The target is a transporter-associated domain-containing protein from Verrucomicrobiota.

Target sequence: MDNIMAELVGDIHDEFDEEEETDFLRINQEEFVVEGGLSLNELSDHEPAIDLESGEVSTIGGYIVQQLGHLPDPGEKIEVEGFEAIVTSTDGRRIEQLRFVKLPEEVQEDHEVEAS

Starting nanobody, numbered sequentially along its chain: DVQLVESGGGLVQPGGSLRLSCAASGRTSNIFKVGWFRQAPGKAREFVVAINNDGSTKDAVSLEGRFTISRDNAKNTVYLQINSLRPEDTAVYYCASKTISTSPSSGKVVVKTYWGQGTLVTVSS

Co-folded model of the target and the binder:
């Protein structure tokens, strides 16, 4: 928000700006989209619940490929630290974009019931 | 690309109600937020209400809940219900959608807004 009038009007600048490019986009409280080239450190800065390290890769896209053992097709999924990571696009060599959806907590209502 | 078509505008009496529709076509699976805006003659366009893909909504506080947004995913259509219409509600009402895609040159996440052409609501005094 660049001025007081825009801030007093509320959402007009935040919600529907023209076109923008970003490496991280939060959709709602449980979902976000990232470029595959986002570093693991930057991902952790945006979503502290995810704290990943690898001595061999520095990006989230590289991490996913390492975990799967192959370059995934769009639509493939893997669980990452309480989220479902969905590959949404690739360029044939690397993951371009991922969507993360927070998984339900195992024991948020019942203290000791084993989750599936 | 996404195309948006508003409908349902018209002439109404003060105190009446009206339901506007925003039908989306094209790459509608990329839409994650839809909002309604309005622009009265001689005034800046202003935010009315929006709905996220999780169903959560946010409306402009100054409109005091007279404007309700809802969604029919099977029809790719978002609605704006306007109740207790007043002469100051006279405006062109616009639907806007936010979409996600990937930059072919940089690989970055691209957020783009698409606008409909608007539908006129006139509240006669």
């Amino acid at each position: 928000m660049d001025n007081i009038m825009a801030e007093l009007v509320g959402d007009i600048h935040d919600e529907f700006d023209e076109e923008e490019e970003t490496d991280f986009l939060r959709i709602n409280q449980e979902e976000f989209v990232v470029e595959g080239g986002l570093s693991l450190n930057e991902l952790s800065d945006h979503e502290p619940a995810i704290d990943l390290e690898s001595g061999e890769v520095s990006t989230i896209g590289g991490y996913i490929v390492q975990q799967l053992g192959h370059l995934p097709d769009p639509g493939e999924k893997i669980e990452v630290e309480g989220f479902e990571a969905i590959v949404t696009s690739t360029d044939g060599r690397r993951i371009e974009q991922l969507r993360f959806v927070k998984l339900p907590e195992e024991v948020q209502e019942d203290h000791e019931v084993e989750a599936s | 690309d996404v195309q948006l078509v508003e409908s349902g505008g018209g002439l109404v009496q003060p105190g009446g109600s009206l339901r506007l529709s925003c039908a989306a076509s094209g790459r509608t699976s990329n839409i994650f937020k839809v909002g309604w805006f309005r622009q009265a003659p001689g005034k800046a366009r202003e935010f009315v209400v929006a709905i996220n893909n999780d169903g959560s909504t946010k409306d402009a506080v100054s409109l005091e809940g007279r404007f309700t947004i809802s969604r029919d995913n099977a029809k790719n259509t978002v609605y704006l219900q306007i109740n207790s219409l007043r002469p100051e509600d006279t405006a062109v009402y616009y639907c806007a959608s936010k979409t996600i895609s990937t930059s072919p040159s940089s690989g970055k996440v691209v957020v783009k807004t698409y606008w409909g052409q608007g539908t006129l609501v006139t509240v006669s005094s």

Every structure and outcome here is a computed best guess, not a measurement.

Is the mutant with serine 103 to threonine and threonine 113 to aspartate predicted to be the better binder? No, it is predicted to be worse than the starting design, our incumbent. In the binder's CDR3, position 103 loses its hydrogen bond to target Glu21, and position 113 its backbone pairing with target Glu18. The pose shifts, and binder Asn53 lets go of target Asn28 and Glu31.

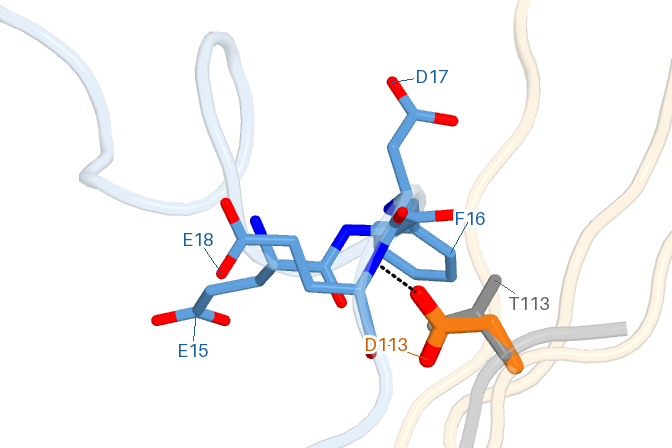
Threonine 113 to aspartate, with the old side chain gray, the new one orange, and target Glu15 through Glu18 blue. Only one of the repeated predictions is pictured each time, with dashes for its possible hydrogen bonds; only those that persist from model to model count as bonds in the text.

Would glycine 35 to serine and valine 110 to proline make the binder better? Probably not; it looks far worse, and the complex cannot be modelled reliably. In the incumbent, CDR1's Gly35 grazes target Phe16, while CDR3's Val110 rests against target Glu19 and Glu21. Both neighbors of Val110 pair backbones with a target strand, an arrangement proline may distort.

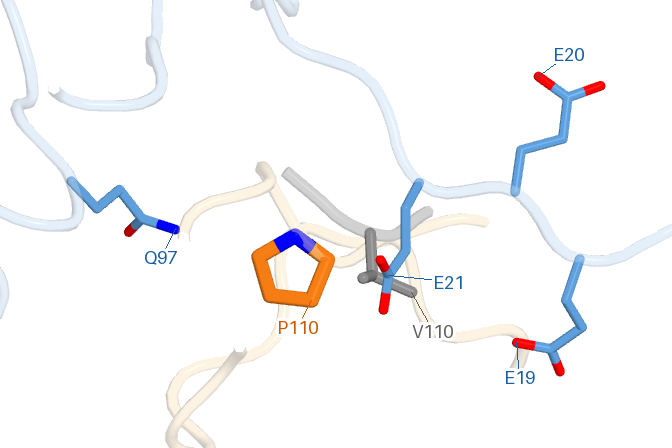
Valine 110 to proline, beside target Glu19, Glu20 and Glu21.

Is asparagine 53 to aspartate with aspartate 54 to arginine expected to enhance or reduce affinity? It is expected to reduce it. In CDR2, Asp53 gains a salt bridge to target Arg99, and Arg54 gains one to target Glu31. But Asn53's hydrogen bonds are gone, and the aspartate puts a negative charge near that same glutamate, which plausibly outweighs the gains.

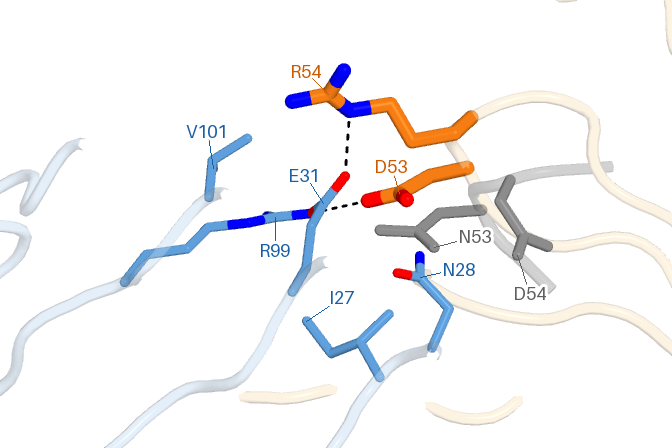
Asparagine 53 to aspartate and aspartate 54 to arginine, near target Asn28, Glu31 and Arg99.

How does binding shift, if at all, with valine 34 to proline, serine 106 to proline and lysine 108 to alanine? Predicted binding shifts downward. CDR3 gives up Ser106's hydrogen bond to target Glu21 and Lys108's salt bridge to target Glu35, likely leaving this acidic patch short of partners. CDR1's position 34 also loses a faint contact with target Phe16.

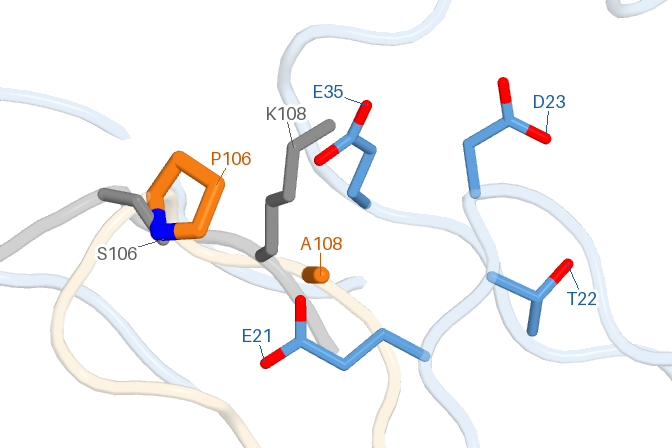
Lysine 108 to alanine and serine 106 to proline, near target Glu21 and Glu35.

Is the mutant with phenylalanine 32 to leucine and aspartate 54 to asparagine predicted to bind better? No, it is predicted to bind worse. CDR1's Phe32 spans target Leu25 and Ile27, whereas the smaller leucine reaches only Ile27, suggesting that this hydrophobic patch suits a ring. In CDR2, position 54 slips off target Asn28, and Asn53 loses its hydrogen bonds.

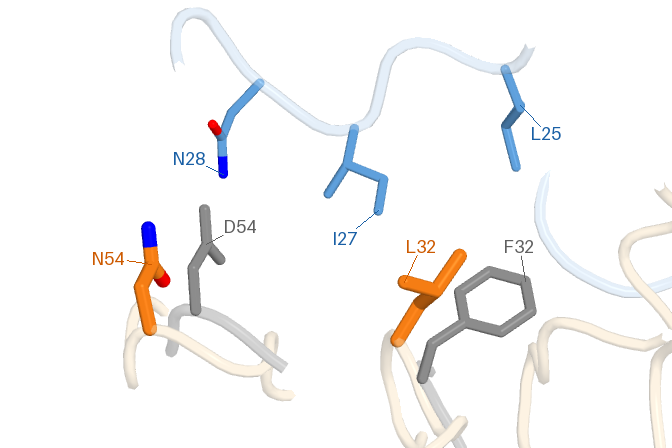
Phenylalanine 32 to leucine and aspartate 54 to asparagine, with target Leu25, Ile27 and Asn28.

Would phenylalanine 32 to valine and threonine 113 to serine improve the binder? Probably not; it looks far worse, with no trustworthy placement on the target. Both edits trim side chains, so they may weaken the binder's hold on target Leu25 and Ile27 at position 32, and on target Phe16 at position 113.

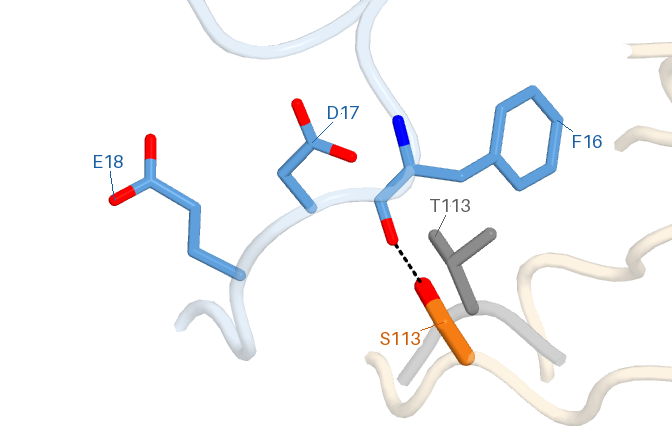
Threonine 113 to serine, beside target Phe16, Asp17 and Glu18.

Should we expect isoleucine 100 to leucine and serine 101 to aspartate to raise or lower affinity? We should expect a large drop. In the incumbent's CDR3, Ile100 nestles among target Leu25, Ile27 and Val33, and Ser101's backbone bonds to target Gln97. Altered branching or a charge beside that greasy patch could be responsible, but the mutant's pose is too uncertain to tell.

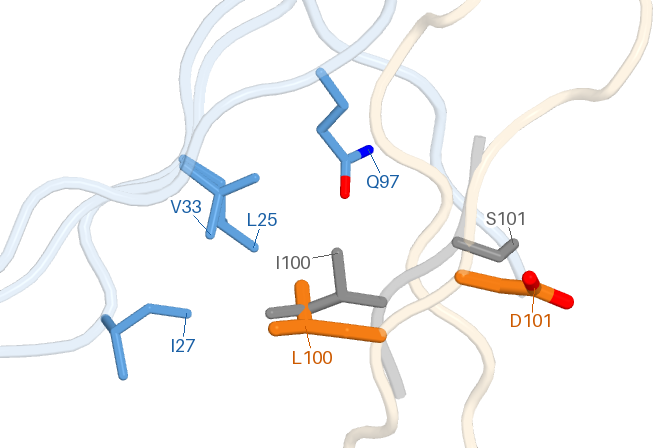
Isoleucine 100 to leucine and serine 101 to aspartate, with target Leu25, Ile27, Val33 and Gln97.

What happens to binding with serine 103 to leucine and valine 110 to threonine? Predicted binding falls sharply. Binder Leu103 touches target Glu21 but cannot make serine's hydrogen bond, and binder Thr110 only skims the strand that valine lay against. Over in CDR2, Asn53's hydrogen bonds disappear too.

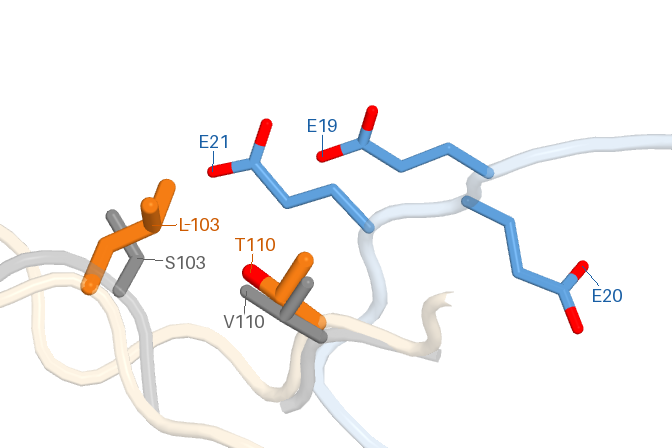
Valine 110 to threonine and serine 103 to leucine, along target Glu19, Glu20 and Glu21.

Is the mutant with aspartate 54 to asparagine and valine 111 to leucine predicted to beat the incumbent? No, it is predicted to be worse. Binder Asn54 stays against target Asn28. CDR3's Leu111 keeps the backbone pairing with target Glu20 but loses valine's snug fit against Glu20 and Leu25, perhaps because its shape suits the strand less well. Binder Asn53 again loses its hydrogen bonds.

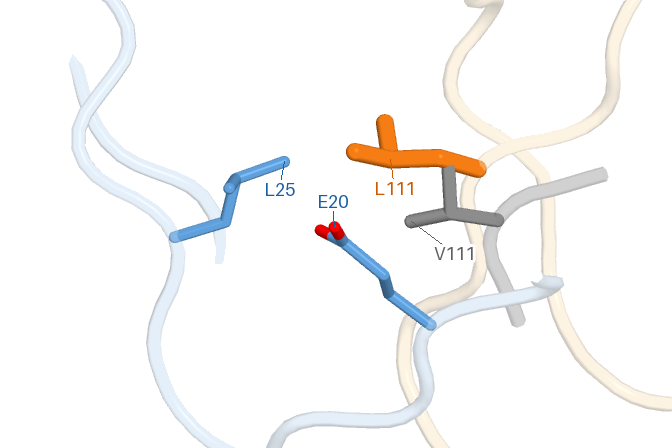
Valine 111 to leucine, with target Glu20 and Leu25.

Would valine 34 to threonine, alanine 50 to serine and valine 109 to aspartate make the binder better? Probably not; it looks far worse, and no dependable complex emerges. Binder Val34 and Ala50 only brush target Phe16, but CDR3's Val109 sits among target Thr22, Leu25, Val33, Val34 and Gln97. Burying a charge there is the likeliest problem, though that edit is not tested alone.

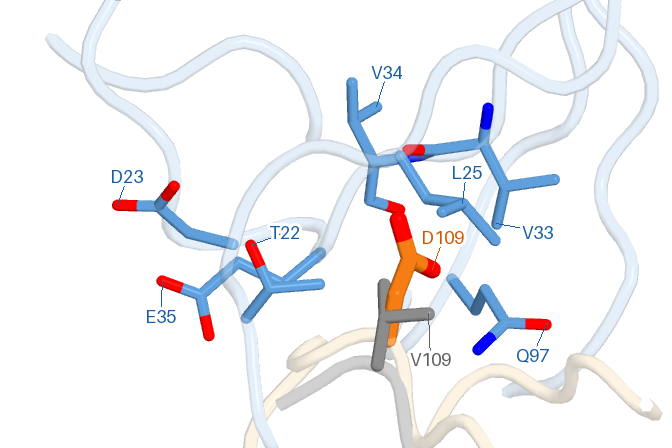
Valine 109 to aspartate, laid onto the incumbent's pose among target Thr22, Leu25, Val33, Val34 and Gln97.

Are phenylalanine 32 to tyrosine, lysine 33 to leucine and aspartate 54 to asparagine expected to enhance or reduce affinity? They are expected to enhance it, and this mutant becomes the incumbent. In CDR1, Tyr32 keeps target Leu25 and Ile27 and adds Leu8. Its neighbor Leu33 trades lysine's salt bridge to target Glu15 and contact with Phe16 for Met5 and Leu8 on the target's helix. Framework Phe37 and Phe47 pick up target Ile12 and Val9, so a broader hydrophobic interface is a plausible explanation. Binder Asn54, also present in two losing mutants, simply keeps the contact with target Asn28.

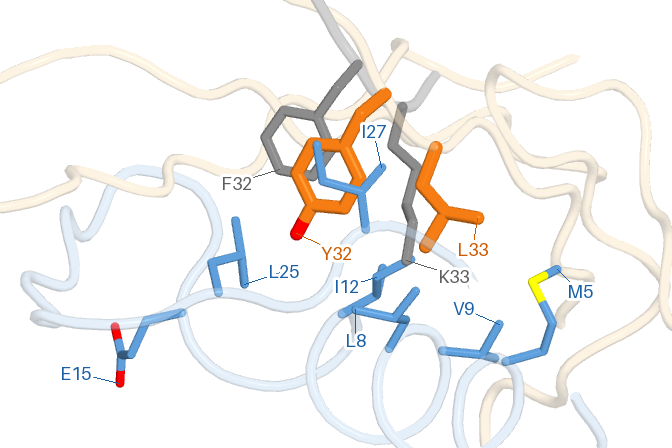
Phenylalanine 32 to tyrosine and lysine 33 to leucine, with target Met5, Leu8, Glu15, Leu25 and Ile27.

How does binding shift, if at all, with proline 104 to histidine and serine 106 to threonine? Predicted binding shifts upward, and both CDR3 edits join the incumbent. Where proline had no lasting contact, His104 leans on target Glu96 and hydrogen bonds to it. Binder Thr106 turns a glancing contact with target Glu21 into a hydrogen bond. Each offers a donor to an acidic side chain, and either may drive the gain.

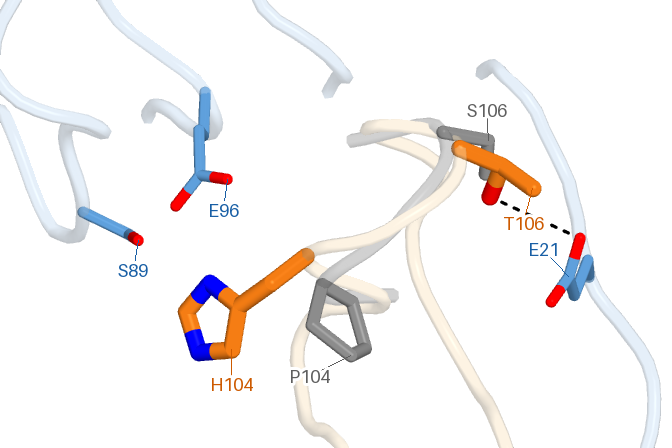
Serine 106 to threonine and proline 104 to histidine, with target Glu21, Ser89 and Glu96.

Is the mutant with leucine 33 to tyrosine and threonine 106 to tyrosine predicted to be the better binder? No, it is predicted to be worse. Binder Tyr33 keeps target Leu8 and finds Val9 but loses Met5 and Ile12. Binder Tyr106 drops the hydrogen bond to target Glu21 and merely grazes Glu35. The rings may be too bulky for these spots.

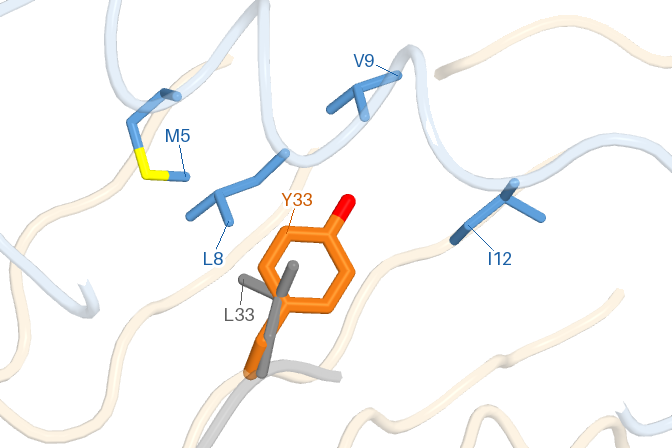
Leucine 33 to tyrosine, with target Met5, Leu8, Val9 and Ile12.

Would asparagine 52 to tyrosine, lysine 98 to arginine and isoleucine 100 to glycine improve the binder? Probably not; it looks far worse. CDR2's position 52 loses its hydrogen bonds to target Asn28 and the Ile27 backbone. In CDR3, glycine all but abandons target Leu25, Ile27 and Val33. Binder Arg98 leaves target Asp11 and Ile12 to bond with the backbone of Leu8 and Val9 and form a salt bridge with Glu20, apparently too little compensation.

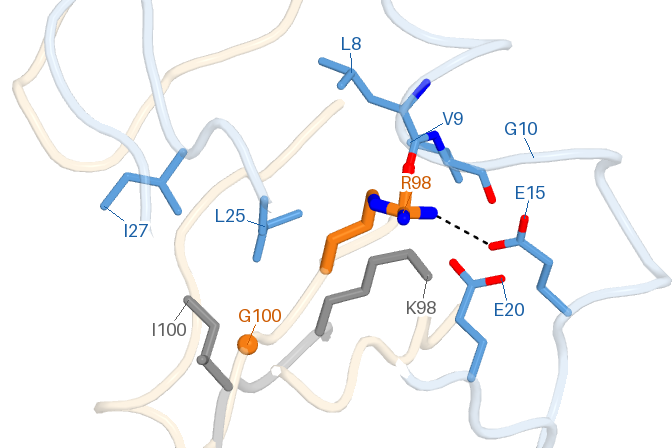
Lysine 98 to arginine and isoleucine 100 to glycine, with target Leu8, Val9, Glu20, Leu25 and Ile27.

Are lysine 58 to methionine and tyrosine 114 to arginine expected to raise or lower affinity? They are expected to raise it, and both are kept. CDR2's Met58 extends its contact from target Met5 to Ala6, a nonpolar match for the helix. In CDR3, Tyr114 had no steady partner, whereas arginine lies against target Asp17, bonds to the Glu18 backbone and forms a salt bridge with Glu19. Framework Arg45 and Trp115 also gain contacts with the target's acidic loop.

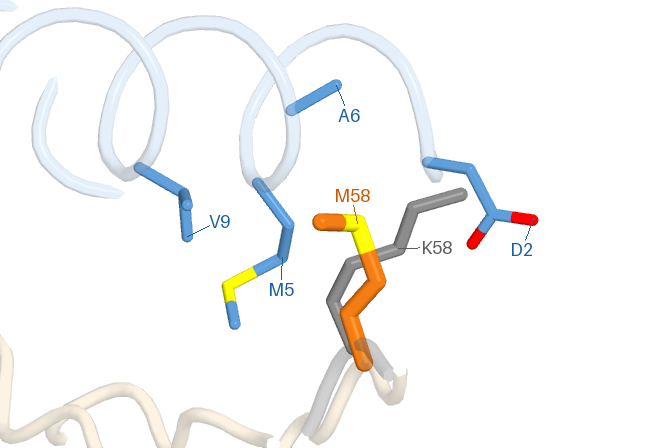
Lysine 58 to methionine, with target Asp2, Met5, Ala6 and Val9.

That mutant is the overall best, predicted to bind far better than the start. It carries Tyr32, Leu33, Asn54, Met58, His104, Thr106 and Arg114.

Final sequence: DVQLVESGGGLVQPGGSLRLSCAASGRTSNIYLVGWFRQAPGKAREFVVAINNNGSTMDAVSLEGRFTISRDNAKNTVYLQINSLRPEDTAVYYCASKTISTSHSTGKVVVKTRWGQGTLVTVSS

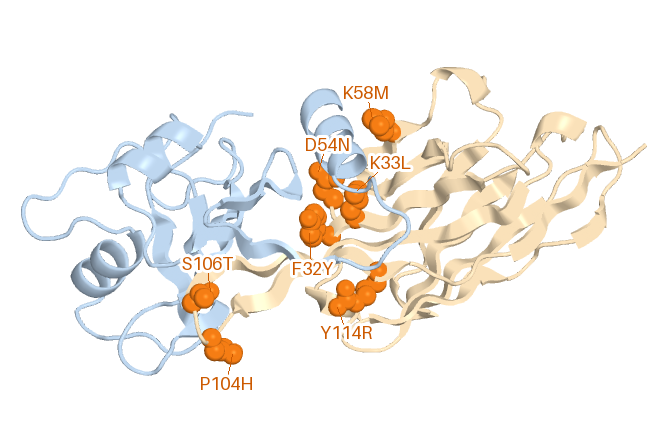
The final complex, with the target pale blue, the binder pale orange and side chains that differ from the start as orange spheres.

So what does this target want? The predictions favor hydrophobic cover in two places. Target Leu25, Ile27 and Val33 suit an aromatic ring at binder position 32, isoleucine at 100 and valines at 109 and 111. The target's helix suits flexible nonpolar side chains, such as leucine at binder position 33 and methionine at 58.

Around these, they favor polar partners for an acidic surface: on the binder, asparagines at 52 and 53, small hydroxyls at 103 and 106, histidine at 104, and positive charges at 108 and 114. Binder positions 109, 111 and 113 should stay free to pair backbones with the target's strand.

Because the edits come in groups, individual blame is an inference. Still, the predictions argue against proline in the binder's pairing strand, negative charge at 53 or 109, bulky rings at 33 or 106, and shrinking the hydrophobic anchors at 32 and 100.